Biochemist: How does a binder cover a surface where greasy side chains lie among serines and charged groups, burying the former without leaving the latter short of partners? That is the problem posed by this site on a bacterial anti-sigma factor antagonist.

The target sequence is: MNITSTLCNELAVVALEGDVDLRCSPALRKELLERTFERRDIVVDLSGVGYIDSSGIAGLVEAYQGARDNGTRFLLAAPSEPVLRVLRLARLDRVFTIVDSVEPLAAASPGEPLS

The starting minibinder, 70 residues long, is: SSFYEIYEDLLEVAVALIKEADPKLAEIAERLLEKADRELEKNRNDFRKLYDIVMDLFKKLDEEYRRAHQ

The predicted pose of the binder on its target:
């Protein structure tokens, strides 16, 4: 799995490519925690992810907690149907804000309402 | 709390996914789940420990799966 993290107008776009499992979940966790320490709004781009297990989801949950504590946004973009299935099993499909793609978020300026 | 319940659900998901991958692991996976559930309850107010308990279960399940599949 590859992680690419970029800034688009103060939004941290964390793009994942490949399967997210126990081997790479610590790297994902570290990347997301760094973005929450920076108090950034975060979108995780799941468009390149074919599979995620509970270890990967645990990292997403921890980052979500951090964002809630900071008052920053945490979103998931473009999850595949297999990824959505795991999110639904964990009852997280209503907890996470899930959007179809990163592009509208990346186009949004820092002037978007804080919430 | 709602986060404790989320971590508890993740333990169940991990076991469900392992049982789907190899039904022969169901018994050992359920035993590992029971132990992890007890640890989670003991630490329900420490979110860092909740994450560690969940990750420990995933590691043990992965070890059992690898052992069964080389």
């Amino acid at each position: 799995m590859n992680i690419t993290s970029t800034l688009c107008n103060e939004l941290a776009v964390v793009a994942l490519e490949g399967d997210v499992d126990l081997r790479c979940s610590p790297a994902l966790r570290k990347e997301l925690l760094e973005r929450t320490f920076e108090r950034r709004d975060i979108v995780v781009d799941l468009s390149g992810v074919g599979y995620i297990d509970s270890s990967g989801i645990a990292g997403l949950v921890e980052a979500y907690q951090g964002a809630r504590d900071n008052g920053t946004r945490f979103l998931l973009a473009a999850p595949s149907e297999p990824v959505l299935r795991v999110l639904r099993l964990a009852r997280l499909d209503r907890v996470f804000t899930i959007v179809d793609s990163v592009e509208p978020l990346a186009a949004a300026s820092p002037g978007e309402p804080l919430s | 709390s709602s986060f404790y319940e989320i971590y508890e659900d993740l333990l169940e998901v991990a076991v469900a996914l392992i049982k789907e991958a190899d039904p022969k692991l169901a018994e050992i996976a359920e035993r590992l789940l029971e132990k992890a559930d007890r640890e989670l309850e003991k630490n329900r107010n420490d979110f860092r420990k909740l994450y560690d308990i969940v990750m420990d279960l995933f590691k043990k399940l992965d070890e059992e799966y690898r052992r069964a599949h080389q």

Structural biologist: The structures are predicted, and every binding outcome is computed from them rather than measured. Each variant is compared with the baseline, the best design so far.

Biochemist: What does D9W, in the binder's first helix, do?

Structural biologist: The modelled interaction gets weaker. Binder Asp9 only grazes target Ala90 and Arg91, and with tryptophan the binder has no reliable placement. This edge may suit a small acid better than a bulky ring.

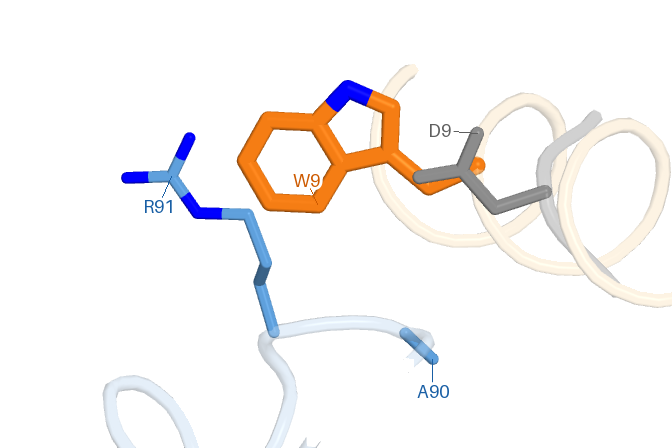
The D9W site, with the old side chain in gray, the new one in orange, and target Ala90 and Arg91 in blue. Each close-up shows one of several predicted models, with close polar atoms joined by dashes; some don't hold up in repeat predictions, and the text doesn't count them.

Biochemist: And I6A, a turn earlier?

Structural biologist: It gives a large predicted loss. Binder Ile6 rests against target Val61 and Leu92, while the alanine variant finds no convincing pose. A lone methyl probably cannot cover that hydrophobic patch.

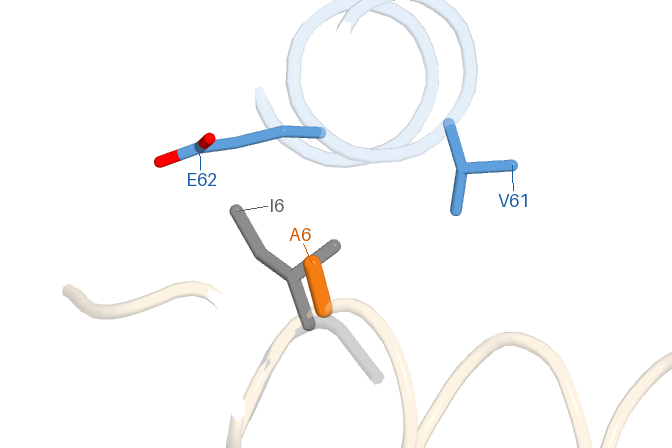
I6A near target Val61 and Glu62, with the old binder laid onto the new pose.

Biochemist: What about L17E, farther along that helix?

Structural biologist: It is predicted to boost binding greatly, and becomes the baseline. Binder Leu17 merely brushes target Tyr51, Ser54, Arg85 and Leu89. Glutamate lies against target Asp53 and hydrogen-bonds to both the backbone and side chain of Ser54, apparently giving those polar groups a partner that leucine cannot be. Binder Ile6 also gains contact with target Val95.

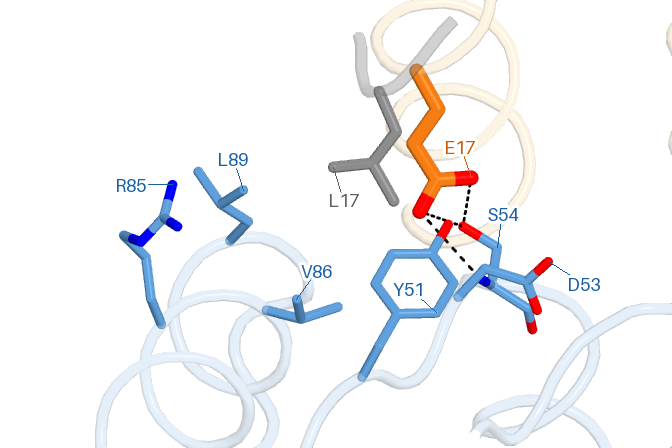
L17E among target Tyr51, Asp53, Ser54, Arg85, Val86 and Leu89.

Biochemist: How does the charge reversal E12K fare?

Structural biologist: It is predicted to be neutral, so binder Glu12 stays. Neither side chain at this first-helix position keeps a steady contact with the target, which probably explains the indifference.

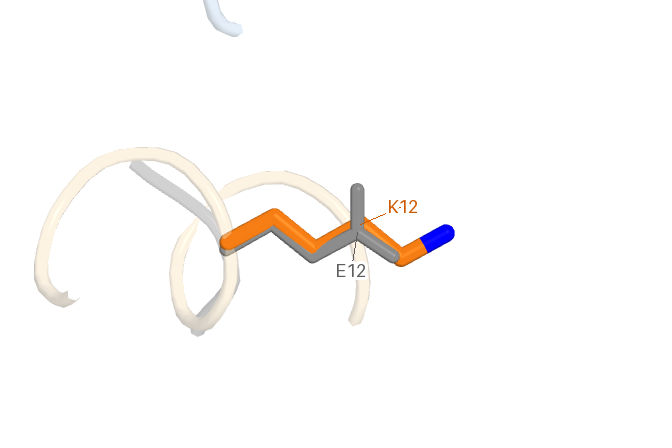
E12K, with no target residue close enough to be drawn.

Biochemist: What happens with E17Q, which turns the acid into an amide?

Structural biologist: That is computed to be unfavorable. Glutamine only skims target Ser54 and Val86, and the hydrogen bonds go. Binder Ile6 also loses its packing against target Val95, as does binder Tyr7 against target Gln65. Since acid and amide are similar in size, the carboxylate, a stronger hydrogen-bond acceptor, seems to matter.

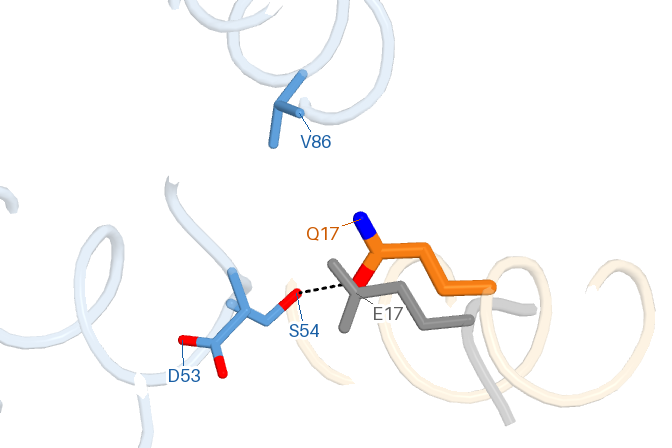
E17Q beside target Asp53, Ser54 and Val86.

Biochemist: And R48Q, in the binder's third helix?

Structural biologist: Predicted binding is essentially unchanged, and the mutation is not kept. Binder Arg48 puts a positive charge near target Arg29, whereas glutamine lightly touches target Arg29 and Glu62. The repulsion may cost little because long, flexible side chains can move apart.

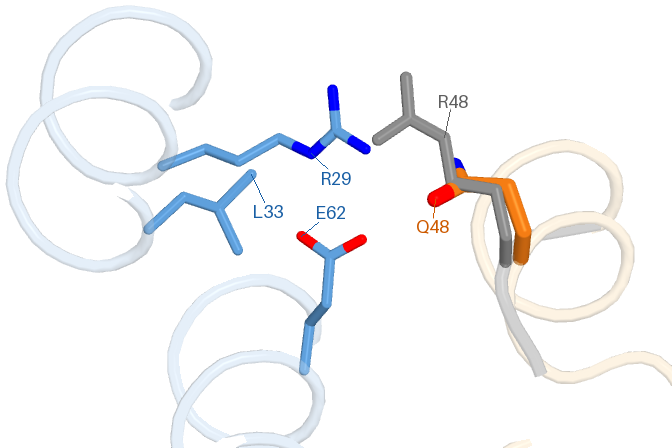
R48Q with target Arg29, Leu33 and Glu62.

Biochemist: Back in the first helix, what comes of L10H?

Structural biologist: It is predicted to be strongly deleterious. Binder Leu10 nestles against target Ile57 and Ala58, and with histidine no dependable pose emerges. Those nonpolar side chains presumably offer nothing to an imidazole's nitrogens.

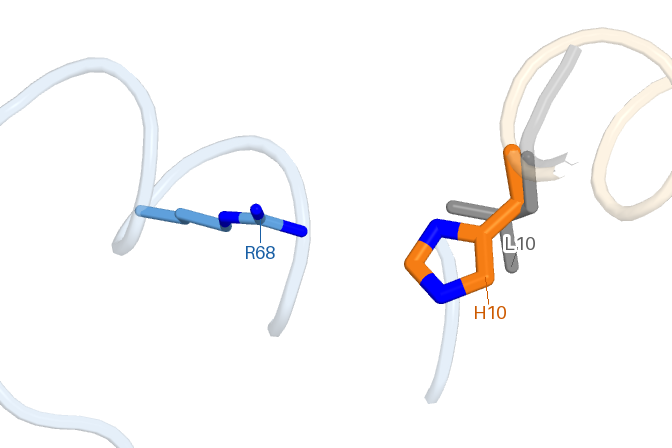
L10H and target Arg68, with the old binder superimposed on the new pose.

Biochemist: What about F47P, at the start of the third helix?

Structural biologist: This is a predicted gain, and it joins Glu17 in the baseline. Binder Phe47 leans on target Gln65, which proline hardly reaches, so the contacts do not explain the result. Proline often suits a helix's first turn, and may help set its shape here.

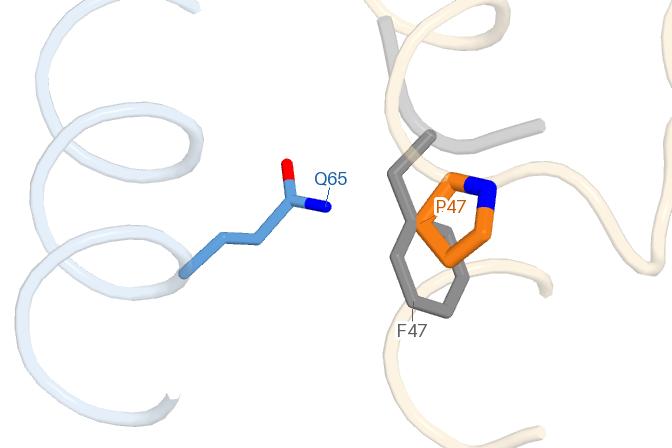
F47P next to target Gln65.

Biochemist: How does I6V+F58W do, with a mutation in each of those helices?

Structural biologist: The pair is predicted to diminish binding. Binder Val6 keeps target Val61 and Leu92 but loses Val95. Binder Phe58 covers target Ser54 and Ser55, while tryptophan meets Asp53 and Ser55 and hydrogen-bonds to Ser54. Despite added packing elsewhere, the backbone hydrogen bond from binder Ala14 to target Ser54 disappears. Neither mutation can be blamed alone.

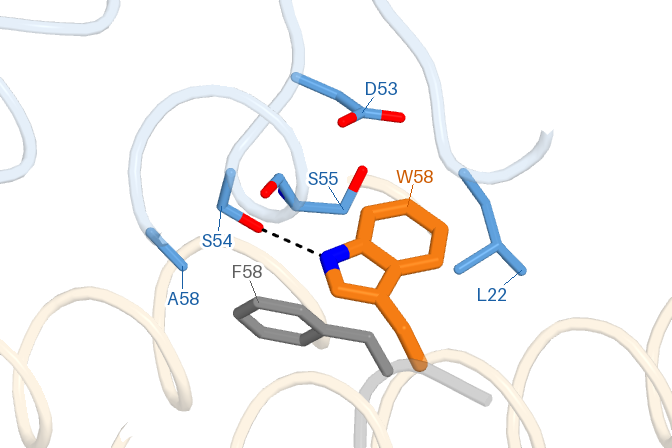
F58W with target Leu22, Asp53, Ser54, Ser55 and Ala58.

Biochemist: And Y7P+M55P?

Structural biologist: The modelled interaction gets much weaker. In the baseline, binder Tyr7 contacts target Val61 and hydrogen-bonds to Gln65, and binder Met55 sits against target Ser55. The variant cannot be placed with confidence. Both prolines fall within helices, where they probably disrupt backbone hydrogen bonding, though their effects cannot be separated.

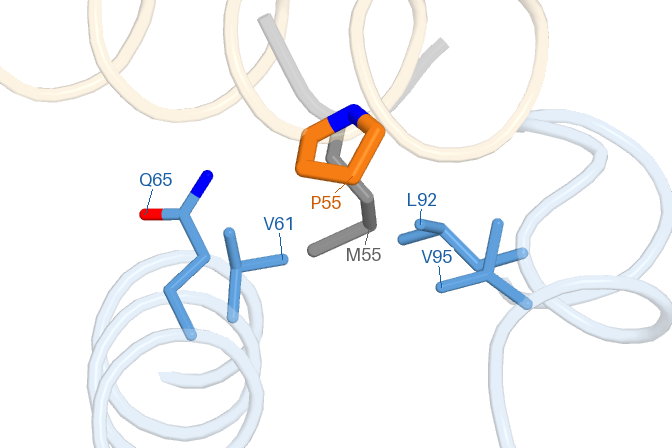
M55P with target Val61, Gln65, Leu92 and Val95, the old binder overlaid on the new pose.

Biochemist: What does D52W do in the third helix?

Structural biologist: It brings a predicted loss. Binder Asp52 is just within reach of target Arg29, and tryptophan presses against that arginine. The extra contact may not repay the removal of a negative charge near a positive one.

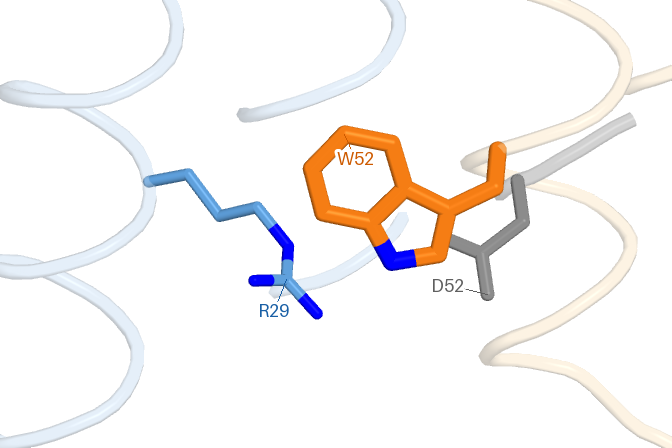
D52W beside target Arg29.

Biochemist: What if two binder tyrosines change together, in Y7R+Y51H?

Structural biologist: That is computed to be highly unfavorable, and the binder sits differently. Binder Tyr7 lies on target Val61 and Gln65, and binder Tyr51 spans target Arg29, Ala58 and Glu62. Afterward, the arginine only brushes target Ser54 and Ala58, while the histidine meets target Asp53 and hydrogen-bonds to the Ser54 backbone. One or both tyrosines probably help fix the orientation.

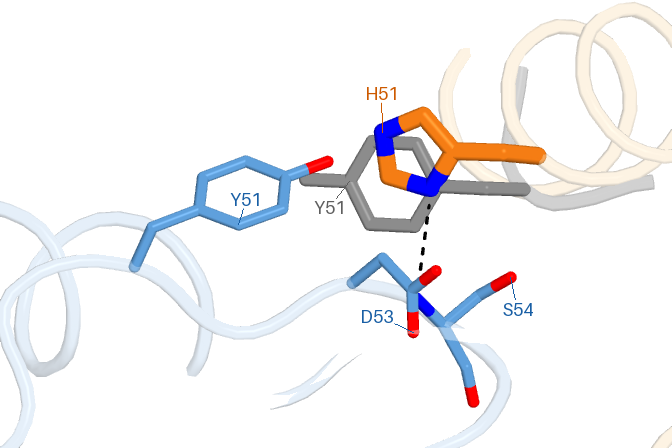
Binder Y51H near target Tyr51, Asp53 and Ser54, with the old binder laid onto the new pose.

Biochemist: And A14H, in the first helix?

Structural biologist: A large predicted loss follows. Binder Ala14 has a backbone hydrogen bond to target Ser54. Histidine packs against that serine instead, and binder Glu17 loses its hydrogen bonds there and its contact with target Asp53. The ring appears to crowd out its neighbor.

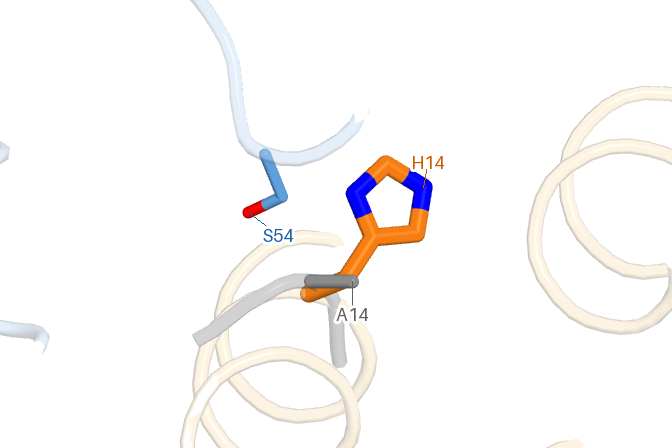
A14H beside target Ser54.

Biochemist: How does D62E, late in the third helix, fare?

Structural biologist: It is predicted to diminish binding sharply. Binder Asp62 rests on target Leu22, which glutamate scarcely touches, and binder Ala14 loses its hydrogen bond to target Ser54. The charge is the same, so length or shape is the likely cause.

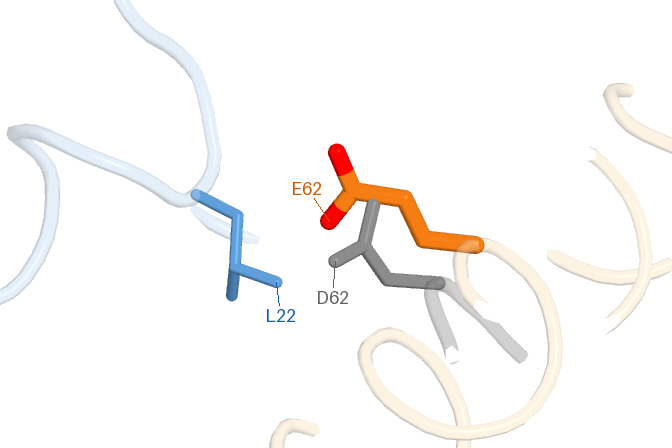
D62E next to target Leu22.

Biochemist: What about P47L?

Structural biologist: The modelled interaction becomes far weaker. Leucine lies against target Gln65, which proline only grazes, but binder Arg48 comes near the like charge of target Arg29, and binder Ala14 loses its bond to target Ser54. Both phenylalanine and leucine make more contact than proline yet fare worse, suggesting that backbone geometry matters more here.

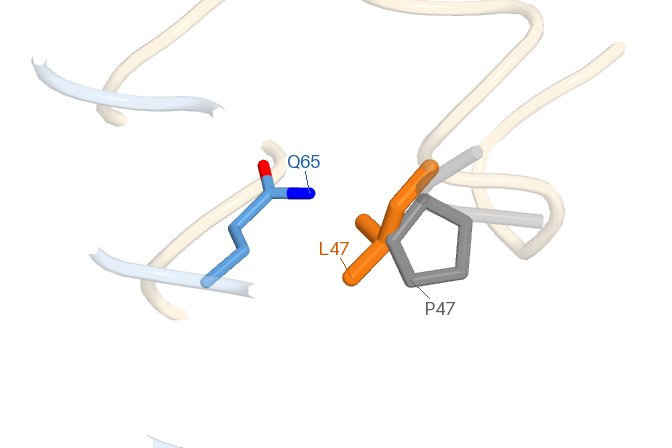
P47L beside target Gln65.

Biochemist: What comes of F3M+A14G, both in the first helix?

Structural biologist: Together they are predicted to be beneficial, and both enter the baseline. Binder Met3 keeps phenylalanine's contacts with target Tyr64, Gln65 and Arg68, but not Val61, which binder Leu10 now reaches. Glycine gives up alanine's hydrogen bond and only skims target Ser54, while binder Val13 gains that serine and leaves target Leu89. Binder Tyr7 loses packing against target Gln65, and binder Glu17 nears the like charge of target Asp53. The helix may settle better overall, but neither mutation can take the credit alone.

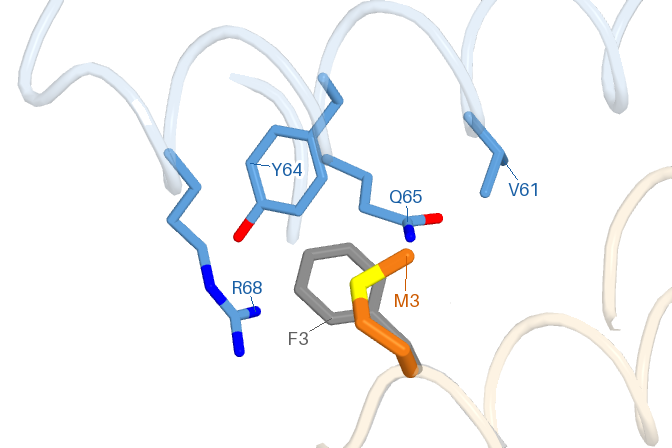
F3M among target Val61, Tyr64, Gln65 and Arg68.

Biochemist: And L10Y?

Structural biologist: It is computed to be very unfavorable. Binder Leu10 fits against target Ile57, Ala58 and Val61, whereas tyrosine leaves no trustworthy pose. As with histidine, a rigid ring bearing a polar group seems ill suited to this patch.

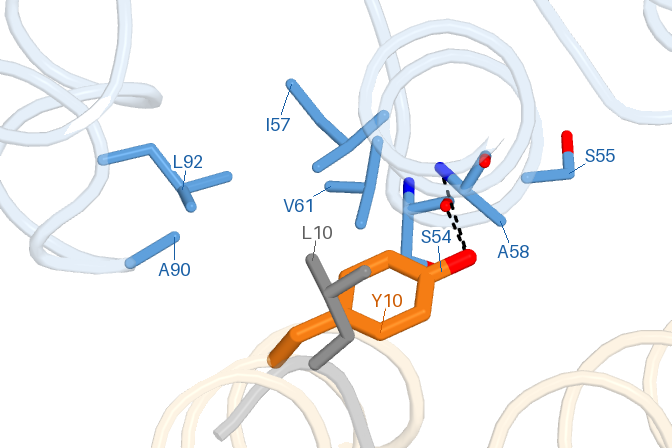
L10Y with target Ser54, Ser55, Ile57, Ala58, Val61, Ala90 and Leu92.

Biochemist: Which design is best overall?

Structural biologist: The one carrying F3M+A14G+L17E+F47P. Its interface is confidently modelled, and its predicted binding is far better than the starting design's.

Its sequence is: SSMYEIYEDLLEVGVAEIKEADPKLAEIAERLLEKADRELEKNRNDPRKLYDIVMDLFKKLDEEYRRAHQ

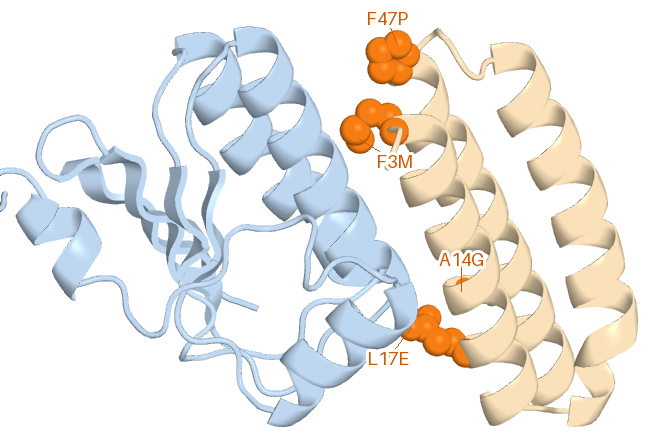
The whole final complex, with the target pale blue, the binder pale orange, and side chains that differ from the start as orange spheres.

Biochemist: So what does this target want from a binder?

Structural biologist: The predictions favor aliphatic side chains on the hydrophobic patch: binder Ile6 against target Val61, Leu92 and Val95, and binder Leu10 against target Ile57, Ala58 and Val61. At target Ser54, they favor a hydrogen-bonding carboxylate at binder position 17, with a tiny residue at 14 leaving it room. At the other end, binder Met3 packs against target Gln65 and binder Tyr7 hydrogen-bonds to it.

On the third helix, they favor binder Pro47, whose backbone hydrogen-bonds to target Gln65 in the final model, along with the broad ring of binder Tyr51 and an acid at binder position 52, which ends up in a salt bridge with target Arg29. Binder Met55 and Phe58 cover target Ser55, while binder Lys59 and the short Asp62 meet target Leu22.

In the binder, the predictions disfavor alanine at 6, polar rings at 10 or 14, tryptophan at 9 or 52, glutamine at 17, leucine at 47, glutamate at 62, and the paired prolines within helices. Added contact alone is a poor guide to predicted binding, especially when the hydrogen bonds to target Ser54 suffer for it.